The target is a YfcL family protein from Gammaproteobacteria.

Target sequence: MTLEQTEQIIDQFVANILANGSDDELFASGYLQGHLDLILKGSQQAQHSFEQFMQRMEQSLSDAYGKNELSQIDRKLVEHCWSELKVKIC

Starting nanobody (VHH), numbered sequentially along the chain: QVQLVESGGGSVQAGGSLRLSCAASGSISSFLAMGWYRQAPGKQRELVAAINSGGRKHYADFVKGRFTISRDNAKNTVYLQMNSLKPEDTAVYYCKALVRSASPDGTYESYWGQGTQVTVSS

Folding the sequences together gives this model.
Amino acid sequence: MTLEQTEQIIDQFVANILANGSDDELFASGYLQGHLDLILKGSQQAQHSFEQFMQRMEQSLSDAYGKNELSQIDRKLVEHCWSELKVKIC
Amino acid sequence: QVQLVESGGGSVQAGGSLRLSCAASGSISSFLAMGWYRQAPGKQRELVAAINSGGRKHYADFVKGRFTISRDNAKNTVYLQMNSLKPEDTAVYYCKALVRSASPDGTYESYWGQGTQVTVSS
Repeated sequence: MTLEQTEQIIDQFVANILANGSDDELFASGYLQGHLDLILKGSQQAQHSFEQFMQRMEQSLSDAYGKNELSQIDRKLVEHCWSELKVKIC
Repeated sequence: QVQLVESGGGSVQAGGSLRLSCAASGSISSFLAMGWYRQAPGKQRELVAAINSGGRKHYADFVKGRFTISRDNAKNTVYLQMNSLKPEDTAVYYCKALVRSASPDGTYESYWGQGTQVTVSS
């Protein structure tokens, strides 16, 4: 999987949620997208492998969860959304 | 509380242009997502375009490059620029917003505008 292919899959995933998603899915995908945009841009500039991008994504989300930015319910929504996207890009 | 006010609807000839605006007011910390929907007589409401907080956009297939959604965060306003209008674009256009709640018990809330009529003549 190239980072360009990964970006295309992310775009389709977000577009589907924008078109058909519940308010919970809109929230969760929006939160996730903030991390994705930052990490993907950084990995593209650094010419990272797909595996390096994935490791950086997991670390970014883990760090955010540790800061208690999200309620328990909202964290579960974000975790579920990330799990669904990972099925498509892994 | 949040209120959404659509404006910019009206009547135009086929091939014309209109620009819809949706201004949000009230206690808003941020927009999470905003979209434009339309409903023609006898049809179900359908998505036209959406934009999220990260600036990613989605357009329904029937748009075919004719419409552009955009956002002005300073004015809490989202726009729909509609070009090359066709009679089949005739509908009531609604704004929907998902916003971060000001309430301590809520994370987000959704709101709909009242709608603005767009009529495209042959």

Every structure and outcome here comes from computational prediction, and none has been measured in an experiment.

## Round 1: S110Q

Binder S110, in CDR3, forms a hydrogen bond with target D23. With glutamine in its place, the nanobody is expected to be a much weaker binder than the starting design.

The variant cannot be placed on the target with confidence, so its contacts are unknown. One possibility is that the longer side chain cannot reproduce serine's short-range hydrogen bond. The starting design remains the current lead.

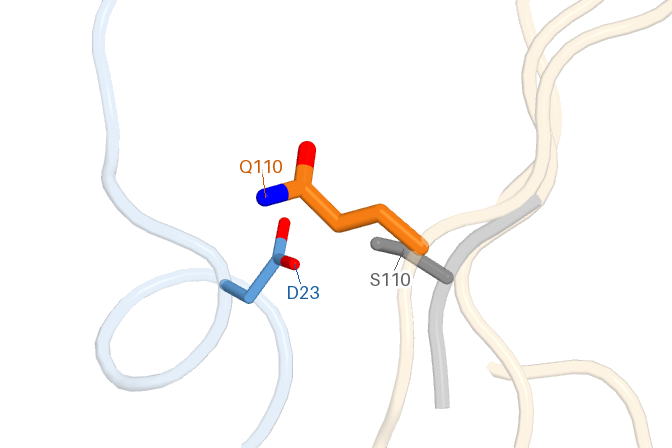
S110Q laid onto the starting design's pose near target D23, with the old side chain in gray, the new one in orange and target residues in blue. Here and below, any dashes link polar atoms that lie close in one sampled model; a bond that most other predictions lack is treated as absent in the text.

## Round 2: T107R

T107, also in the binder's CDR3, only grazes target D74. The arginine variant is expected to be a stronger binder, and it becomes the current lead.

R107 forms a salt bridge with D74, and its added reach and positive charge probably help in this design. Other contacts change too: binder L32 now rests against target G30, while binder R56 stops packing against target Q33, and binder Y108 against target D23 and D24.

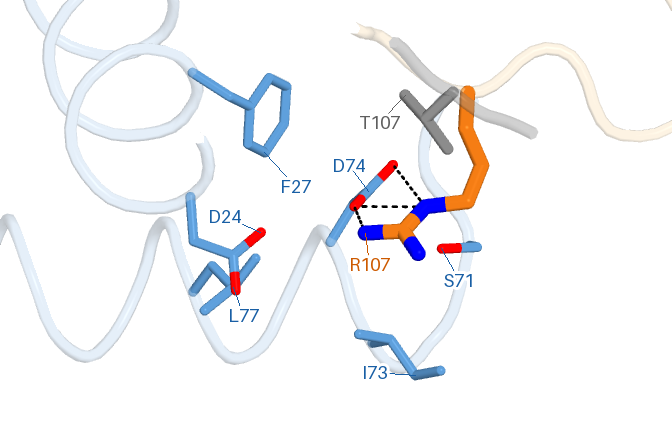
T107R with target D24, F27, S71, I73, D74 and L77.

## Round 3: L98A

In the current lead, CDR3 residue L98 lies against target L26 and F27. Trimming it to alanine is expected to give a weaker binder.

A98 makes only marginal contact with L26, and the pose shifts. Binder R56 and Y108 pick up contacts, but binder L32, L47 and H58 lose their packing with target G30, L18 and V14, respectively. The likely reading is that this hydrophobic patch needs a sizeable side chain to seat the nanobody. The lead keeps leucine.

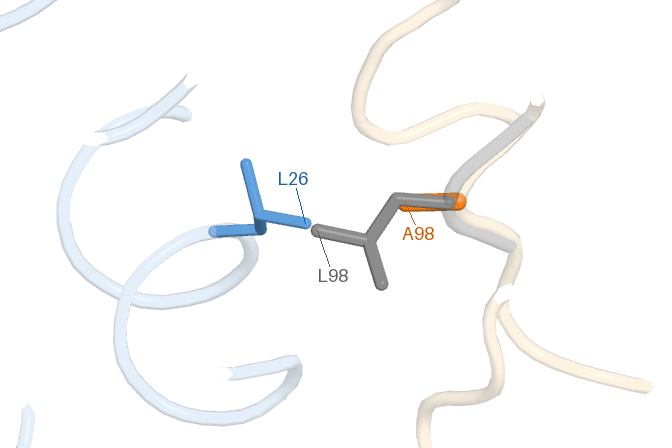
L98A near target L26, with the earlier binder laid onto the new pose.

## Round 4: A50S

Binder A50, in CDR2, touches target L18, and mutation to serine adds a hydroxyl at this contact. The result is expected to be a weaker binder than the current lead.

S50 still meets L18. Nearby, binder H58 gains packing with target A15 but loses its hydrogen bond to target Q33. The cost may come from that lost bond, or from burying a polar group against a leucine side chain that offers it no partner. Alanine stays.

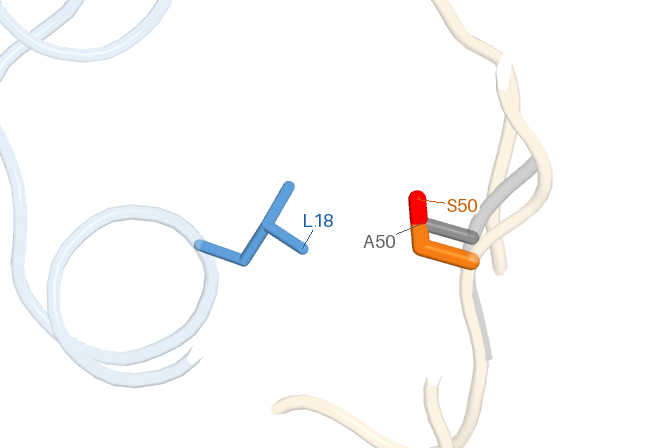
A50S beside target L18.

## Round 5: R107K

This mutation keeps the positive charge at binder position 107, where arginine pairs with target D74. The lysine variant is expected to be a weaker binder and is set aside.

K107 also forms a salt bridge with D74, so the contacts do not explain the difference. Arginine's broad guanidinium group may fit the site better than lysine's compact amine. A positive charge alone does not appear to reproduce its effect.

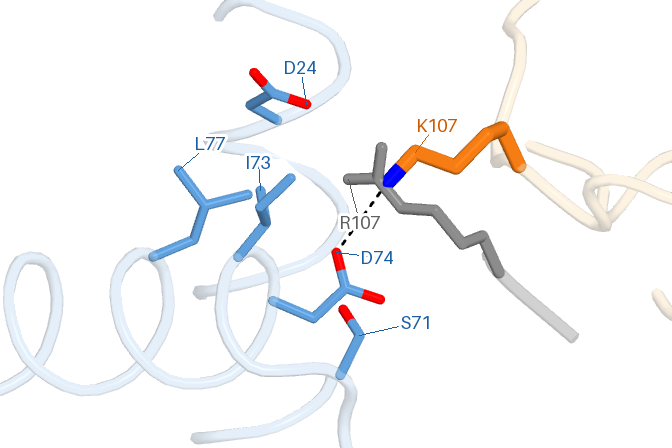
R107K with target D24, S71, I73, D74 and L77.

## Round 6: S110Y

Tyrosine replaces binder S110, the CDR3 hydrogen-bond partner of target D23. A weaker binder is expected, so the current lead is unchanged.

Y110 leans against target F27, and the bond to D23 is gone. Binder L32 also loses its packing with target F27 and G30, as does binder L98 with target L26. The ring seems to gain its contact by unsettling other residues. Together with the glutamine result, this suggests that the position suits a small polar side chain.

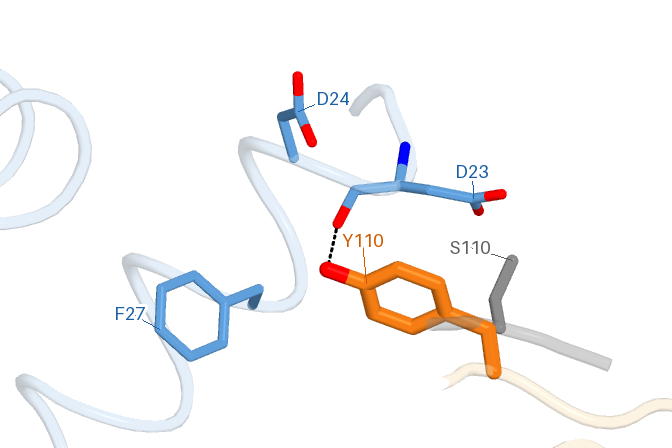
S110Y with target D23, D24 and F27.

## Round 7: R107Q

Binder R107, salt-bridged to target D74, is changed to glutamine, which is polar but neutral. This variant is expected to be a much weaker binder than the current lead.

Q107 has no lasting contact with the target. The changes extend to CDR2, where binder R56 loses packing with target D37, and binder H58 gains target A15 but gives up V14 and the hydrogen bond to Q33. The large drop may reflect this wider loosening as well as the missing salt bridge. Arginine is retained.

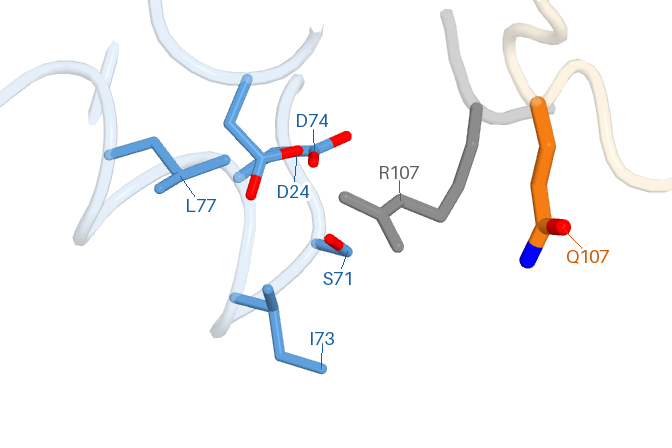
R107Q with target D24, S71, I73, D74 and L77.

## Round 8: L98M

Binder L98, which sits against target L26 and F27, is mutated to methionine. The new design is expected to be a stronger binder and takes over as the current lead, with T107R carried along.

M98 keeps both hydrophobic contacts and also reaches target D23. Its flexible, unbranched chain probably follows this helical surface more closely than leucine does. That agrees with the alanine result, where less reach was unfavorable.

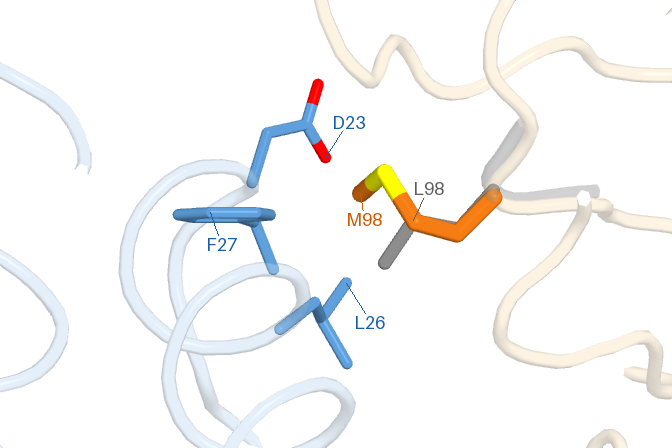
L98M with target D23, L26 and F27.

## Round 9: G54T

G54, in the binder's CDR2, has no side chain and no consistent contact with the target. With threonine here, the nanobody is expected to be a stronger binder, and G54T joins the current lead.

T54 both packs against target D37 and forms a hydrogen bond with it. The gain plausibly comes from placing a short hydrogen-bond donor within reach of an acidic residue, which brings an unused loop position into the interface.

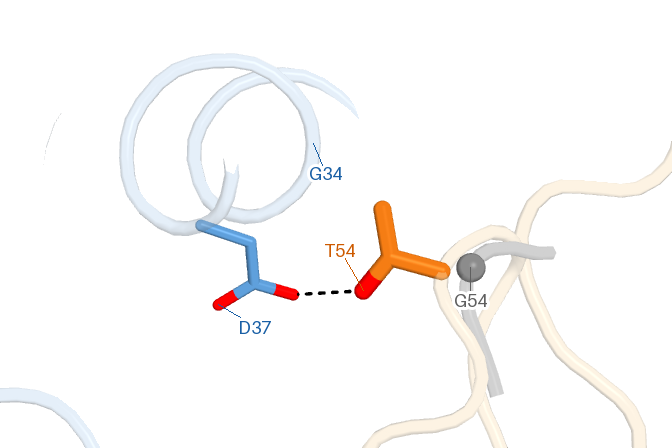
G54T with target G34 and D37.

## Round 10: T54I

Binder T54 meets target D37 through packing and a hydrogen bond. Its replacement, isoleucine, is also beta-branched but is larger and has no hydroxyl. The variant is expected to be a much weaker binder.

I54 still touches D37, but without the hydrogen bond. This points to the hydroxyl as the valuable part of threonine. A hydrocarbon beside the carboxylate may also shield it from water while offering nothing in return. Threonine stays.

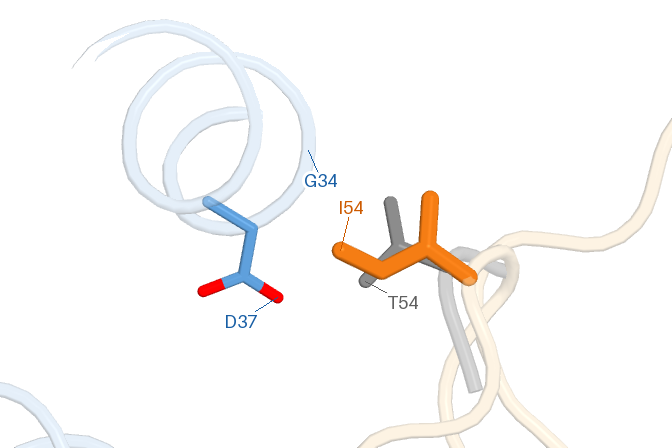
T54I with target G34 and D37.

## Round 11: L32I

In CDR1, binder L32 lies across target F27, G30 and Y31. Swapping it for its isomer isoleucine is expected to give about as strong a binder as the current lead.

I32 holds on to G30 and Y31 but no longer packs against F27. That loss may matter little because binder M98 and Y108 also cover F27 in the lead. Either aliphatic shape seems acceptable, and the mutation is not carried forward.

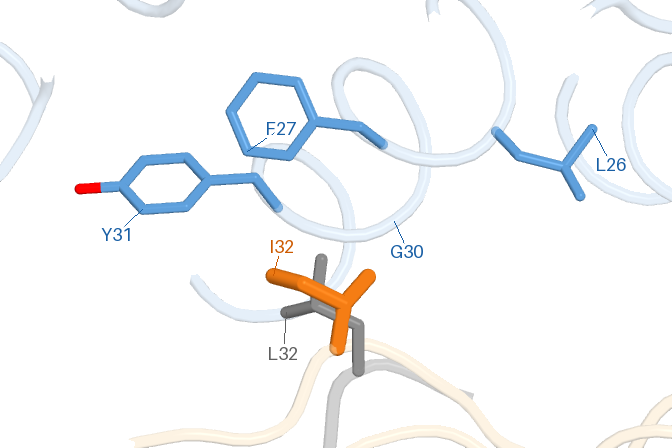
L32I with target L26, F27, G30 and Y31.

## Round 12: Y108S

Binder Y108, in CDR3, rests against target F27. With serine substituted, the design is expected to be a much weaker binder.

S108 still contacts F27, and binder R107 even gains a salt bridge with target D24, so the contact partners alone do not account for the drop. A reasonable inference is that serine covers far less of the phenylalanine than an aromatic ring does, and that an extra charge pair cannot compensate. The current lead keeps tyrosine.

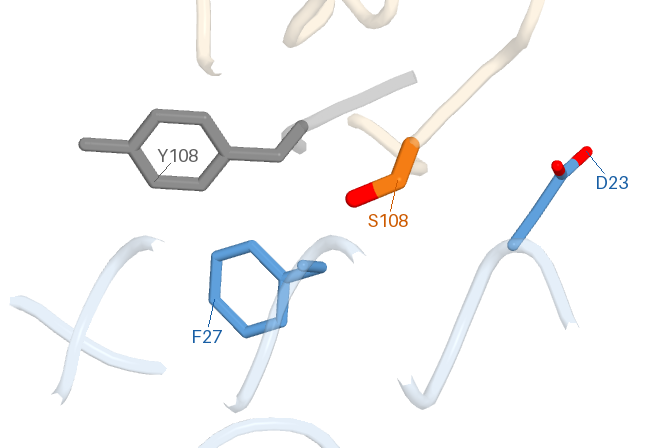
Y108S with target D23 and F27.

## Round 13: A33F

A33, in the binder's CDR1, makes no persistent contact with the target. Mutation to phenylalanine is expected to produce a stronger binder. This variant becomes the current lead, keeping T107R, L98M and G54T.

F33 packs against target L18 and L26. The ring probably fills space that alanine leaves open, joining the hydrophobic contacts around L18 to those around L26. Both target side chains are nonpolar, so they suit an aromatic partner.

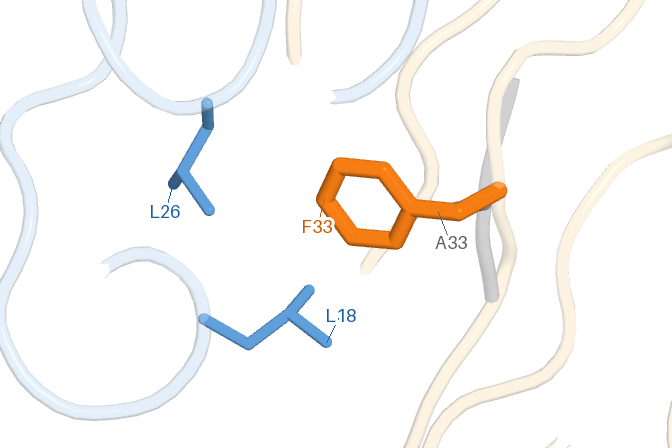
A33F with target L18 and L26.

## Round 14: R56H

In the current lead, CDR2 residue R56 forms salt bridges with target E7 and D37 and also packs against D37. The histidine variant is expected to be a binder of similar strength.

H56 keeps the packing and trades the salt bridges for hydrogen bonds to target D11, Q33 and D37. One polar network appears to stand in for the other, so a full positive charge may not be essential here. With no clear gain, arginine remains.

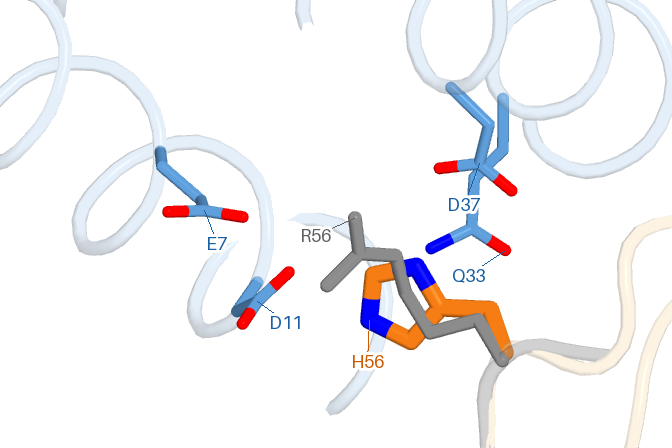
R56H with target E7, D11, Q33 and D37.

## Round 15: R56I

The same binder arginine, paired with target E7 and D37, is now changed to isoleucine. This design is expected to be a weaker binder and is dropped.

I56 retains the packing against D37, but its side chain can form neither salt bridges nor hydrogen bonds. Set beside the histidine result, this suggests that the acidic patch needs a polar partner of some kind. It echoes the effect of isoleucine at binder position 54.

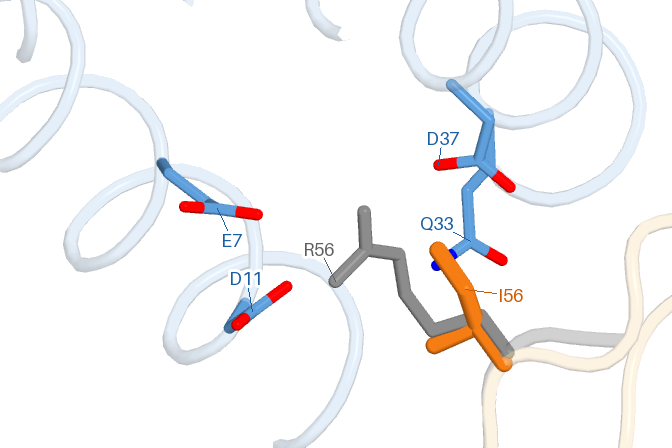
R56I with target E7, D11, Q33 and D37.

## Round 16: R107N

Binder R107 still forms its salt bridge with target D74 and is mutated to the shorter, neutral asparagine. The variant is expected to be roughly as strong a binder as the current lead, which stays in place.

N107 only brushes D74, and the contacts do not explain why it is tolerated when lysine and glutamine are not. Those were tested before L98M, G54T and A33F, which may make the interface less dependent on this position. In any case, the salt bridge does not look indispensable.

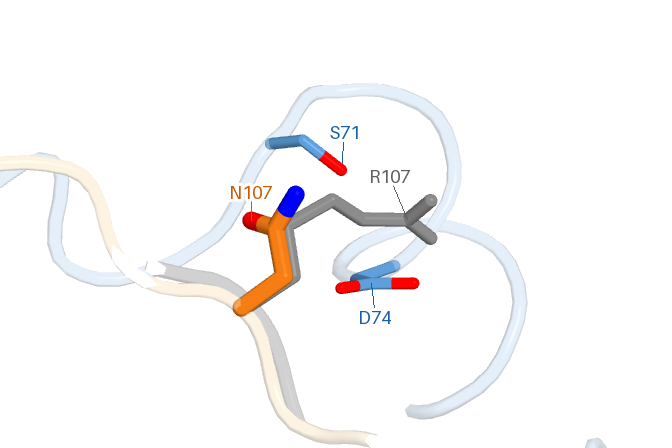
R107N with target S71 and D74.

## Round 17: H58K

Binder H58, in CDR2, nestles against target D11, V14, A15 and L18 and forms a hydrogen bond with Q33. Lysine at this position is expected to make a much weaker binder.

K58 retains only the contact with L18. Histidine's compact ring probably serves both to cover a largely nonpolar surface and to aim a polar atom at Q33, which a flexible, charged chain does poorly. Histidine is kept.

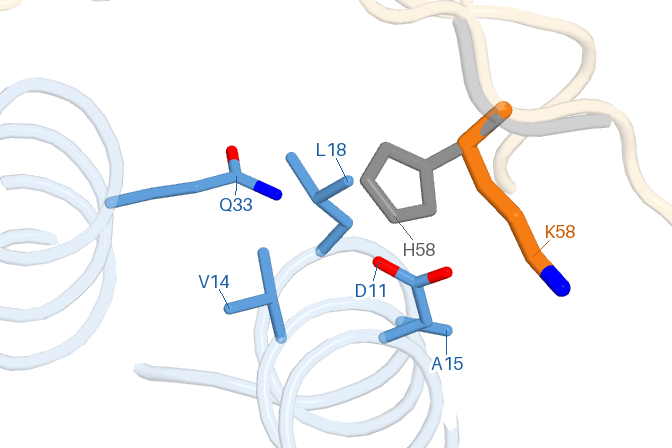
H58K with target D11, V14, A15, L18 and Q33.

## The final design

The best design is the lead from round 13, carrying A33F, G54T, L98M and T107R. It is expected to be a much stronger binder than the starting nanobody, and its interface is predicted with confidence.

Final sequence: QVQLVESGGGSVQAGGSLRLSCAASGSISSFLFMGWYRQAPGKQRELVAAINSTGRKHYADFVKGRFTISRDNAKNTVYLQMNSLKPEDTAVYYCKAMVRSASPDGRYESYWGQGTQVTVSS

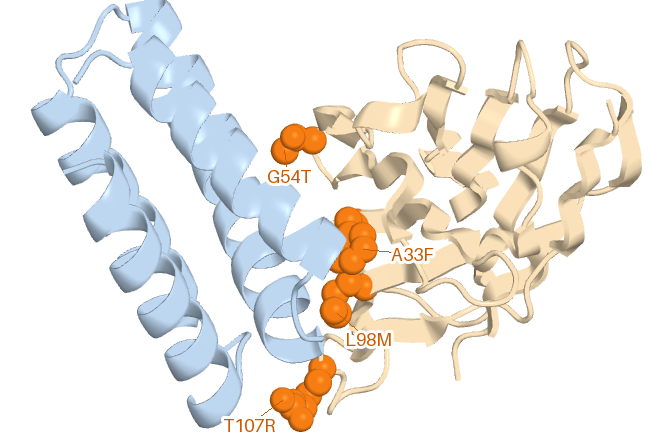
The whole final complex, with the target in pale blue, the binder in pale orange and the side chains that differ from the start as orange spheres.

## What this target wants from a binder

The predictions favor broad hydrophobic coverage of target L18, L26 and F27. On the binder, that means phenylalanine at 33, methionine at 98 and tyrosine at 108, supported by alanine at 50 and either leucine or isoleucine at 32. Cutting 98 or 108 down to a small residue is disfavored, as is adding a hydroxyl at 50.

Around that patch, the predictions favor polar partners of suitable size. Target D37 is well served by threonine at binder position 54 and by arginine or histidine at 56, while isoleucine is best avoided at both. Binder H58 combines packing with a hydrogen bond to target Q33, and lysine is a poor substitute. Opposite target D23, serine at binder position 110 is preferred to the bulkier glutamine or tyrosine.

Near target D74, arginine at binder position 107 is favored over threonine, lysine and glutamine, although asparagine does about as well in the final background. Substitutions there are best judged in the design that will carry them, since charge alone does not account for the predicted outcomes.